Substitutions in a minibinder against a Salmonella beta strand repeat protein

An exposed beta strand poses a double chemical problem: its backbone needs hydrogen-bond partners, and the side chains around it need a surface of matching shape and polarity. At this site on the autotransporter-associated beta strand repeat-containing protein of Salmonella enterica, aliphatic residues and threonines lined the strands, with largely polar loops alongside.

Target sequence: VTITESATLALSQGTLDNNVTGGGQIVKTGNDELIVTGDNTYSGGTTITGGTLTADYADSLGTGVIANSGVLQVGEGELENTLSGSGSLVKTGTGELTLGGDNTYSGGTTIDDGVLIAANVNALGGGDVDNAGTLKLDAEGEFNLANVTTQSGATTELAKGTTLNA

Starting binder, 89 residues: NNFDYSGYPEFEQKVIKAAGDILDDLAEVFGISPEELEIEEIEFESENLAKAYFRNGMIAYIVIDKDENGDLKNLYYVLLPPGSTFDYQ

All structures and binding effects described here came from computation rather than measurement. In the starting design, binder strand 4 paired with the target backbone at T8 and A10, while binder helix 1 lay across target T8, A10, V27, T29 and T47. Each mutant was made from and compared with the reference, the best design up to that point. Substitutions always refer to the binder, and target residues are marked as such.

1. The first mutant combined I22H in helix 1 with L79N in strand 4. I22 had only grazed target T29, and L79 had shared a backbone hydrogen bond with target T8. The pair ranked far worse than the starting design, which remained the reference. No reliable bound structure emerged. Replacing two hydrophobic side chains with polar ones may have disturbed the packing of helix and strand, but their effects could not be separated.

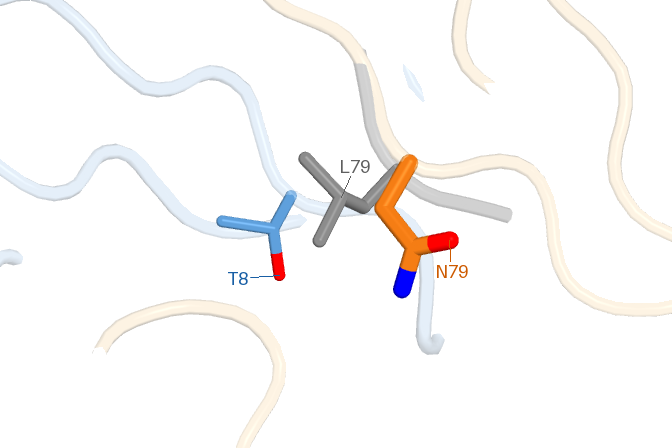
Position 79 (L79N) beside target T8, with the old side chain gray, the new one orange and the target blue. In every panel, a dashed line is a polar contact in that particular model; the text counts only contacts that most of the models share.

2. L26I replaced a helix 1 leucine that rested against target A10, V27 and T29. By the model, this mutant was less likely to bind, and its placement on the target was uncertain. Isoleucine is as large and as hydrophobic as leucine but branches closer to the backbone, so shape probably mattered here.

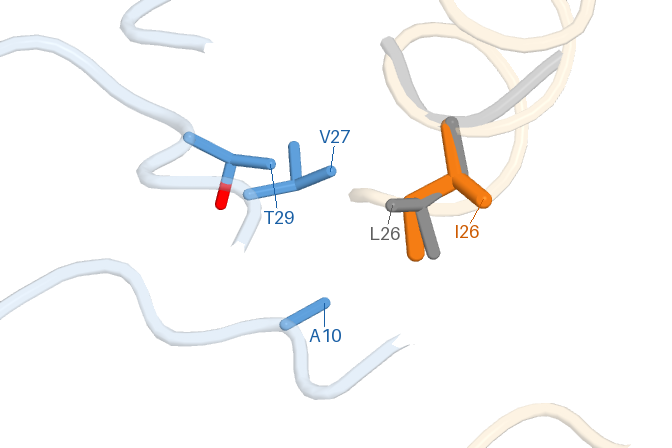
L26I with target A10, V27 and T29.

3. In strand 4, L80N put a small amide where leucine had lain against target A7. It ranked worse than the reference. Its contacts could not be assigned with confidence, though asparagine would be expected to make a poorer partner for an alanine methyl group.

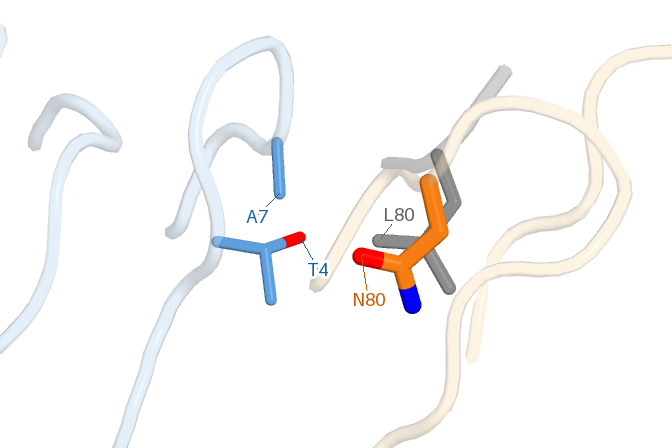
L80N near target T4 and A7.

4. A18E in helix 1 was paired with S84E in the loop after strand 4. Neither original residue had kept a steady contact with the target. The mutant ranked better and became the reference. E84 formed a hydrogen bond to target S6 and nearby binder F86 settled against target V1, while E18 found no lasting partner. The longer reach of glutamate may have anchored the loop, although this mutant alone could not divide the credit.

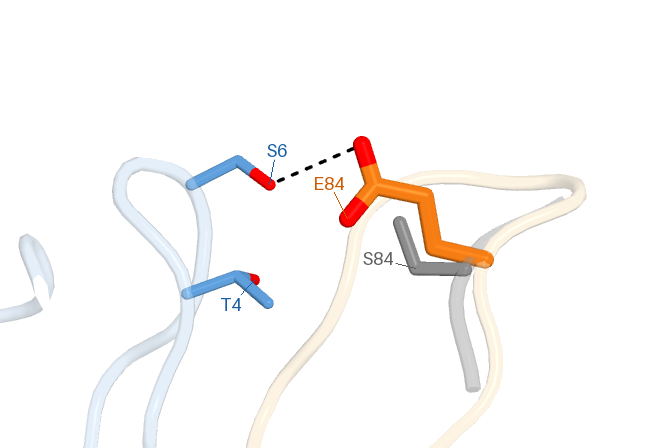
S84E with target T4 and S6.

5. Two helix 1 residues changed together in I22S and V29Q. In the reference, I22 touched target T29, and V29 sat against target V27 and T47. The substitutions were predicted to destabilize the complex greatly and were not kept. The model gave no dependable arrangement of the two chains. A less hydrophobic helix face was a plausible cause, with either or both positions responsible.

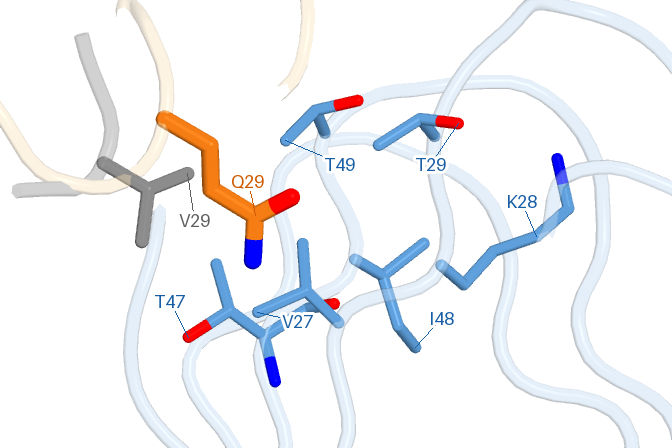
V29Q laid onto the earlier design's pose, near target V27, T29, T47 and T49.

6. L80K exchanged the leucine next to target A7 for a long, positively charged residue. The mutant ranked worse. Lysine still reached target A7, but binder Y76 lost both its hydrogen bond to the target T15 backbone and its contact with target L16. Taken with L80N, this suggested that position 80 preferred a fully nonpolar side chain.

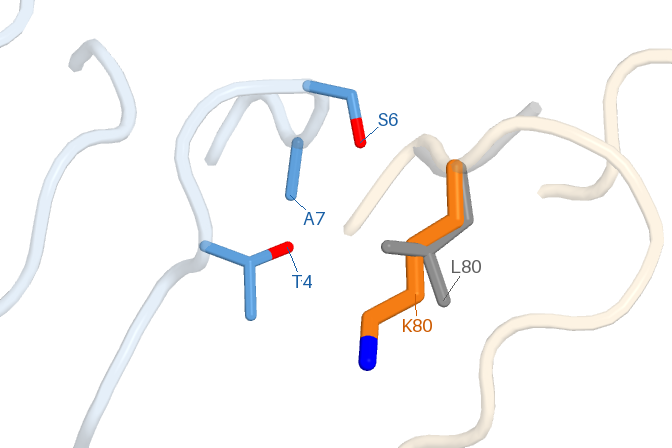
L80K beside target T4, S6 and A7.

7. F86I removed the aromatic ring that lay against target V1. The ranking was essentially unchanged, and F86 was retained. Isoleucine made no persistent target contact. Binder L79 gained packing against target T8, while Y76 lost the same contacts as in L80K. The ring therefore seemed dispensable, and those Y76 losses did not necessarily carry a penalty.

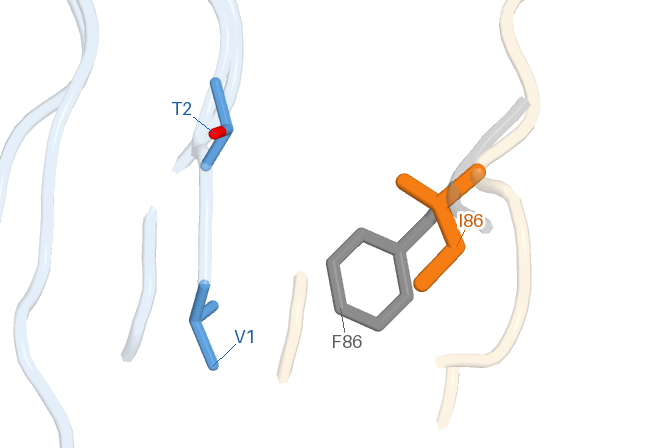
F86I with target V1 and T2.

8. L26S placed a small hydroxyl side chain where leucine covered target A10 and V27. The model judged this mutant far less likely to bind and could not position it reliably. Serine probably left those nonpolar groups uncovered, and it also favors helices less than leucine does.

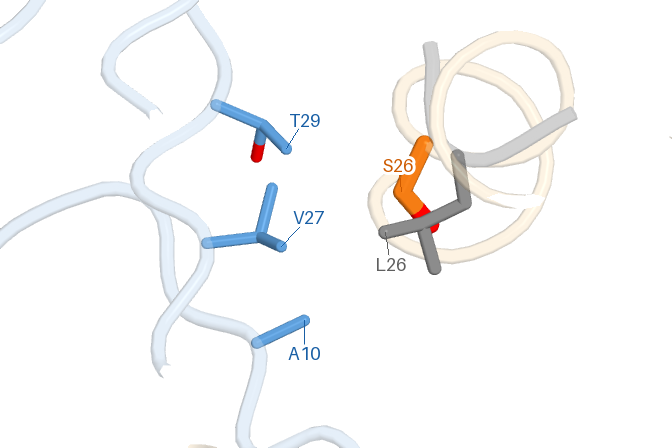
L26S near target A10, V27 and T29.

9. E84Q removed the charge, while keeping the length, of the glutamate hydrogen-bonded to target S6. It was predicted to destabilize the complex. Glutamine bonded to target T4 instead, and binder Y76 picked up a contact with target L9. A carboxylate generally accepts hydrogen bonds more strongly than an amide, which may explain its advantage beside these hydroxyl groups.

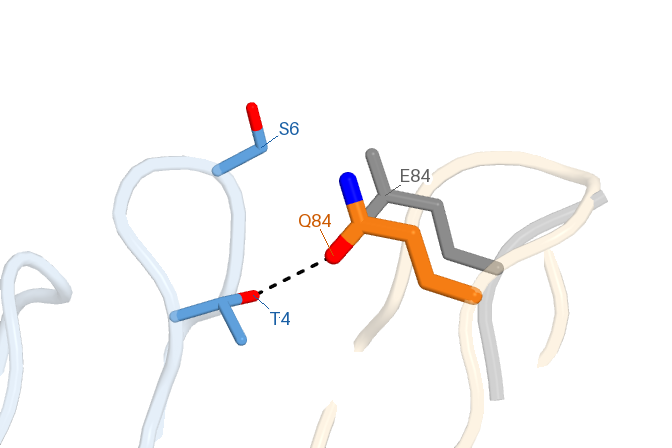
E84Q beside target T4 and S6.

10. N74E altered a strand 4 asparagine that lay against target Q13 and hydrogen-bonded to both its backbone and its side chain. This mutant ranked worse than the reference. Glutamate bonded to the backbone of target T15 instead, and binder Y76 again reached target L9. The longer, charged side chain apparently suited this target loop less well than the compact amide.

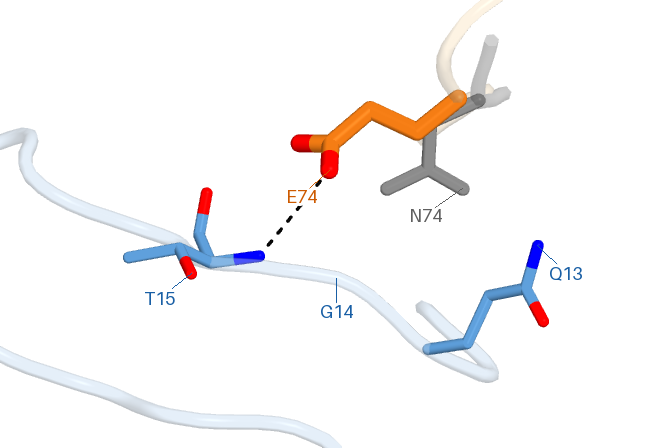
N74E with target Q13, G14 and T15.

11. L75E introduced a carboxylate at the next strand position, where leucine had made only glancing contact with target A10 and L11. By the model, the mutant was far more likely to bind, and it became the reference. E75 itself merely brushed target L11, but its neighbors changed partners. K73 traded its backbone hydrogen bond to target Q13 for a salt bridge with target D17, and N74 switched from the backbone of target Q13 to that of T15. Y76 lost its bond to target T15 and gained packing on target L9. The benefit may have come indirectly, through the seating of the strand, since E75's own contacts did not explain it.

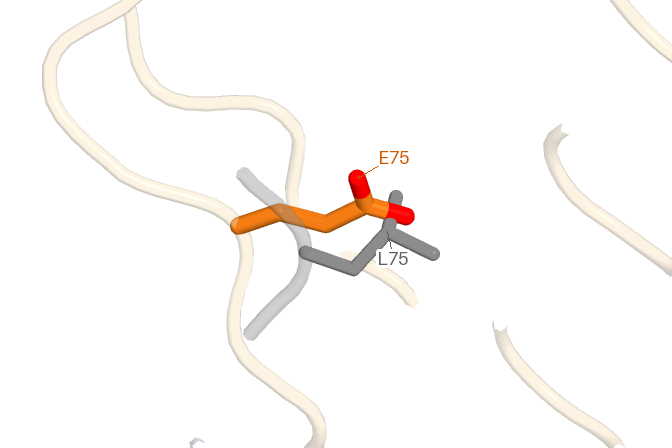
L75E, with no target residue close enough to be drawn.

12. D25E lengthened a helix 1 aspartate that touched target T29 and hydrogen-bonded to the backbone of target G30. It ranked about level with the reference, so D25 stayed. Glutamate preserved both interactions and added packing and a hydrogen bond with target T49. The cost of ordering and desolvating a longer side chain may have offset these additions.

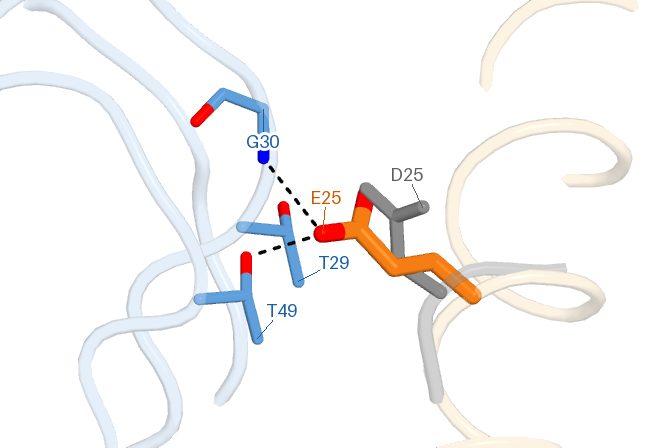
D25E among target T29, G30 and T49.

13. With L26F, an aromatic ring replaced the leucine over target A10 and V27. A large destabilization of the complex was predicted. Phenylalanine contacted both residues and target T29 as well, but binder D25 lost its hydrogen bond to the target G30 backbone. The bulkier ring may have shifted the helix. Together with the isoleucine and serine mutants, this pointed to a site fitted to leucine's size and shape.

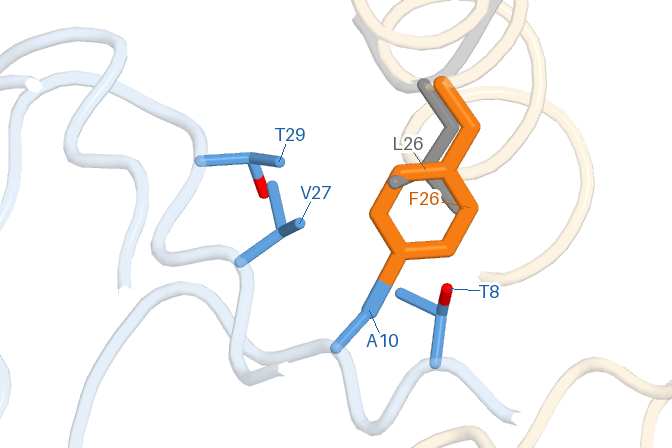
L26F with target T8, A10, V27 and T29.

14. E84A cut back the loop glutamate, which in this reference hydrogen-bonded to target T4 and S6. The mutant ranked far worse. Alanine only skimmed target T4 and E5, and the salt bridge between binder K73 and target D17 also disappeared. As with E84Q, the result supported a role for the carboxylate in holding the loop against the target's hydroxyl groups.

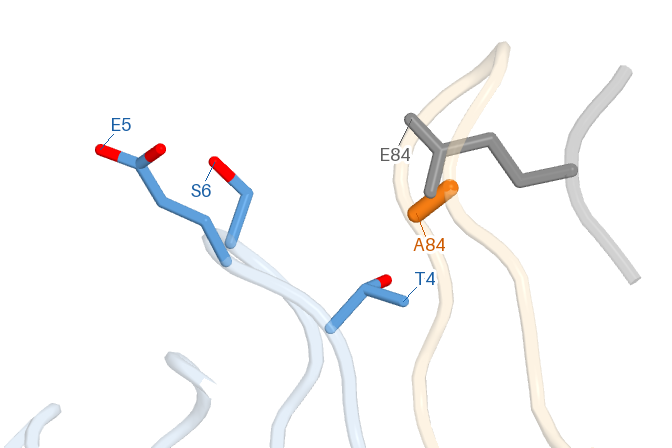
E84A near target T4, E5 and S6.

15. Y76V put a short, branched residue in place of the strand 4 tyrosine lying on target L9 and L11. Binding became far less likely, by the model. Valine still touched both leucines, but binder K73 and N74 returned to their earlier bonds with target Q13, giving up target D17 and T15, and binder D25 lost its bond to target G30. The large ring probably buried more of the leucine surface and helped set the binder's position.

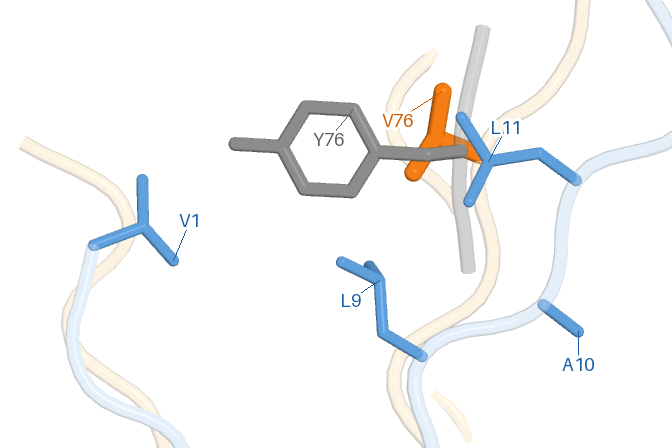
Y76V with target V1, L9, A10 and L11.

16. K73L replaced the lysine that packed against target D17 and formed a salt bridge with it. Predicted binding hardly changed, and the reference kept K73. Leucine made only a faint contact with target Q13. The salt bridge thus appeared to contribute little, as is common for ion pairs near solvent, and was unlikely to account for the gain from L75E.

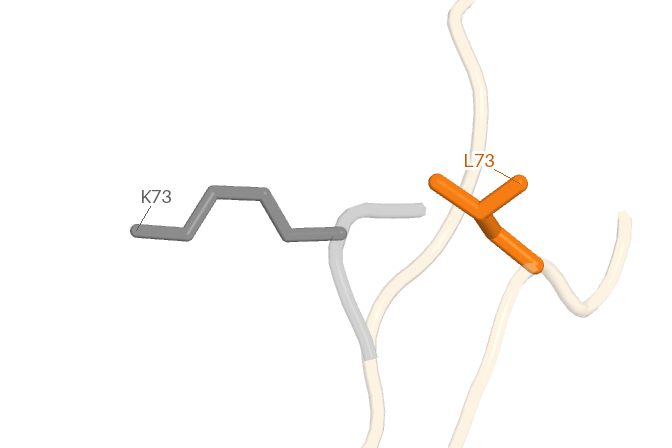
K73L, with the old binder laid onto the new pose and no target residue near enough to be drawn.

17. Y77L changed a strand 4 tyrosine that both lay against target A10 and paired with it through the backbone. The substitution was predicted to stabilize the complex greatly and was carried forward into a new reference. Leucine kept the backbone hydrogen bond but not the packing. Elsewhere, binder E18 gained a hydrogen bond to target S12 and V78 met target L9, while V29 lost contact with target V27. Removing the bulky ring may have let helix and strand settle more favorably on the target.

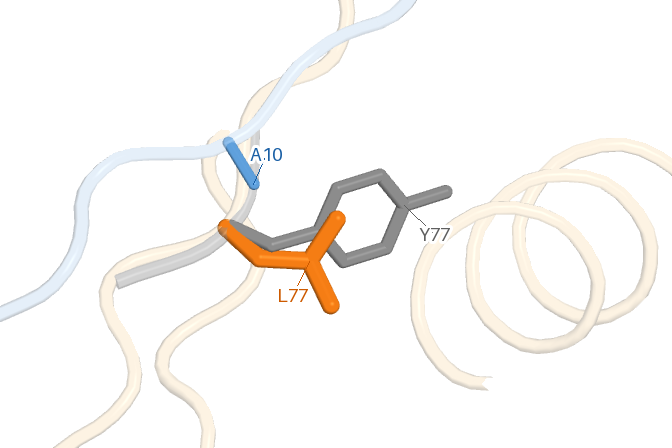
Y77L beside target A10.

18. D25S and F30I were combined in helix 1. D25 had touched target T29 and bonded to the target G30 backbone, and F30 had rested on target T8. The mutant ranked about the same as the reference and was not adopted. S25 retained only the contact with target T29, and I30 lightly touched target T8 and Q25. Binder L26, V29 and L77 gained packing on target T8, V27 and A10, respectively, which may have compensated. The effect of each substitution alone remained unknown.

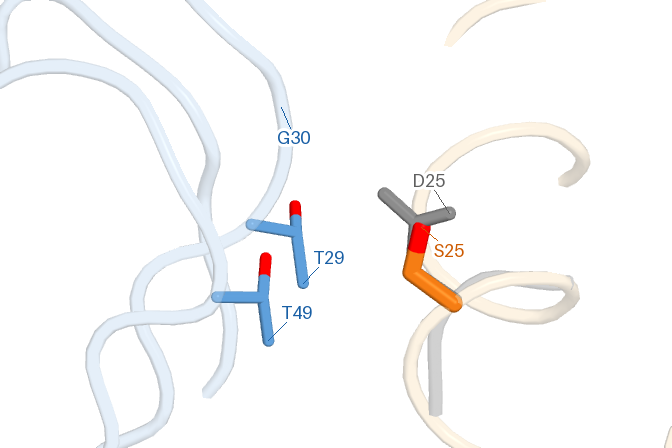
D25S with target T29, G30 and T49.

The best design overall was mutant 17, which carried A18E, L75E, Y77L and S84E. It ranked far better than the starting design, and its interface was predicted with confidence.

Final sequence: NNFDYSGYPEFEQKVIKEAGDILDDLAEVFGISPEELEIEEIEFESENLAKAYFRNGMIAYIVIDKDENGDLKNEYLVLLPPGETFDYQ

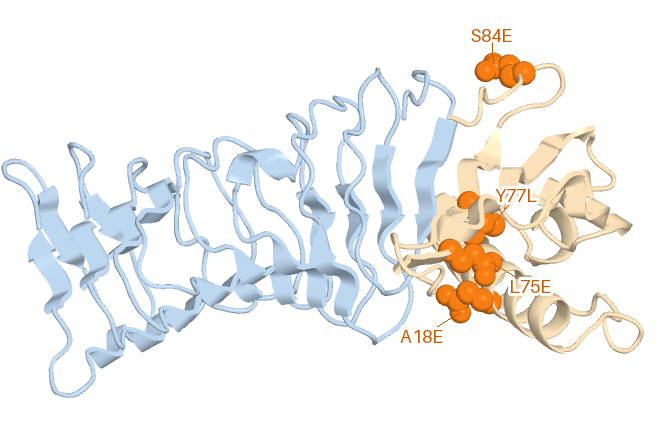
The whole final complex, with the target pale blue, the binder pale orange and the side chains that differ from the start as orange spheres.

The predictions favored a binder whose strand paired with target A10 and T8 through the backbones of positions 77 and 79. Along that strand, they preferred a large aromatic residue at 76 over target L9, L11 and L16, leucine at 80 against target A7, and asparagine over glutamate at 74. Glutamate at 75 and leucine at 77 each brought a large predicted gain, apparently through their effect on other contacts. On the helix, position 26 called for leucine against target A10 and V27. Hydrophobic residues at 22, 29 and 79 also looked preferable, though that evidence came only from double mutants. In the loop, position 84 favored a carboxylate able to reach target S6, while the separate value of binder E18 was untested.

Positions 25, 30, 73 and 86 tolerated the substitutions tried, and an extra hydrogen bond or salt bridge did not by itself improve the ranking. The changes to avoid, by the model, were a smaller, bulkier or differently branched residue at 26, a small one at 76, a polar or charged one at 80, and loss of the negative charge at 84.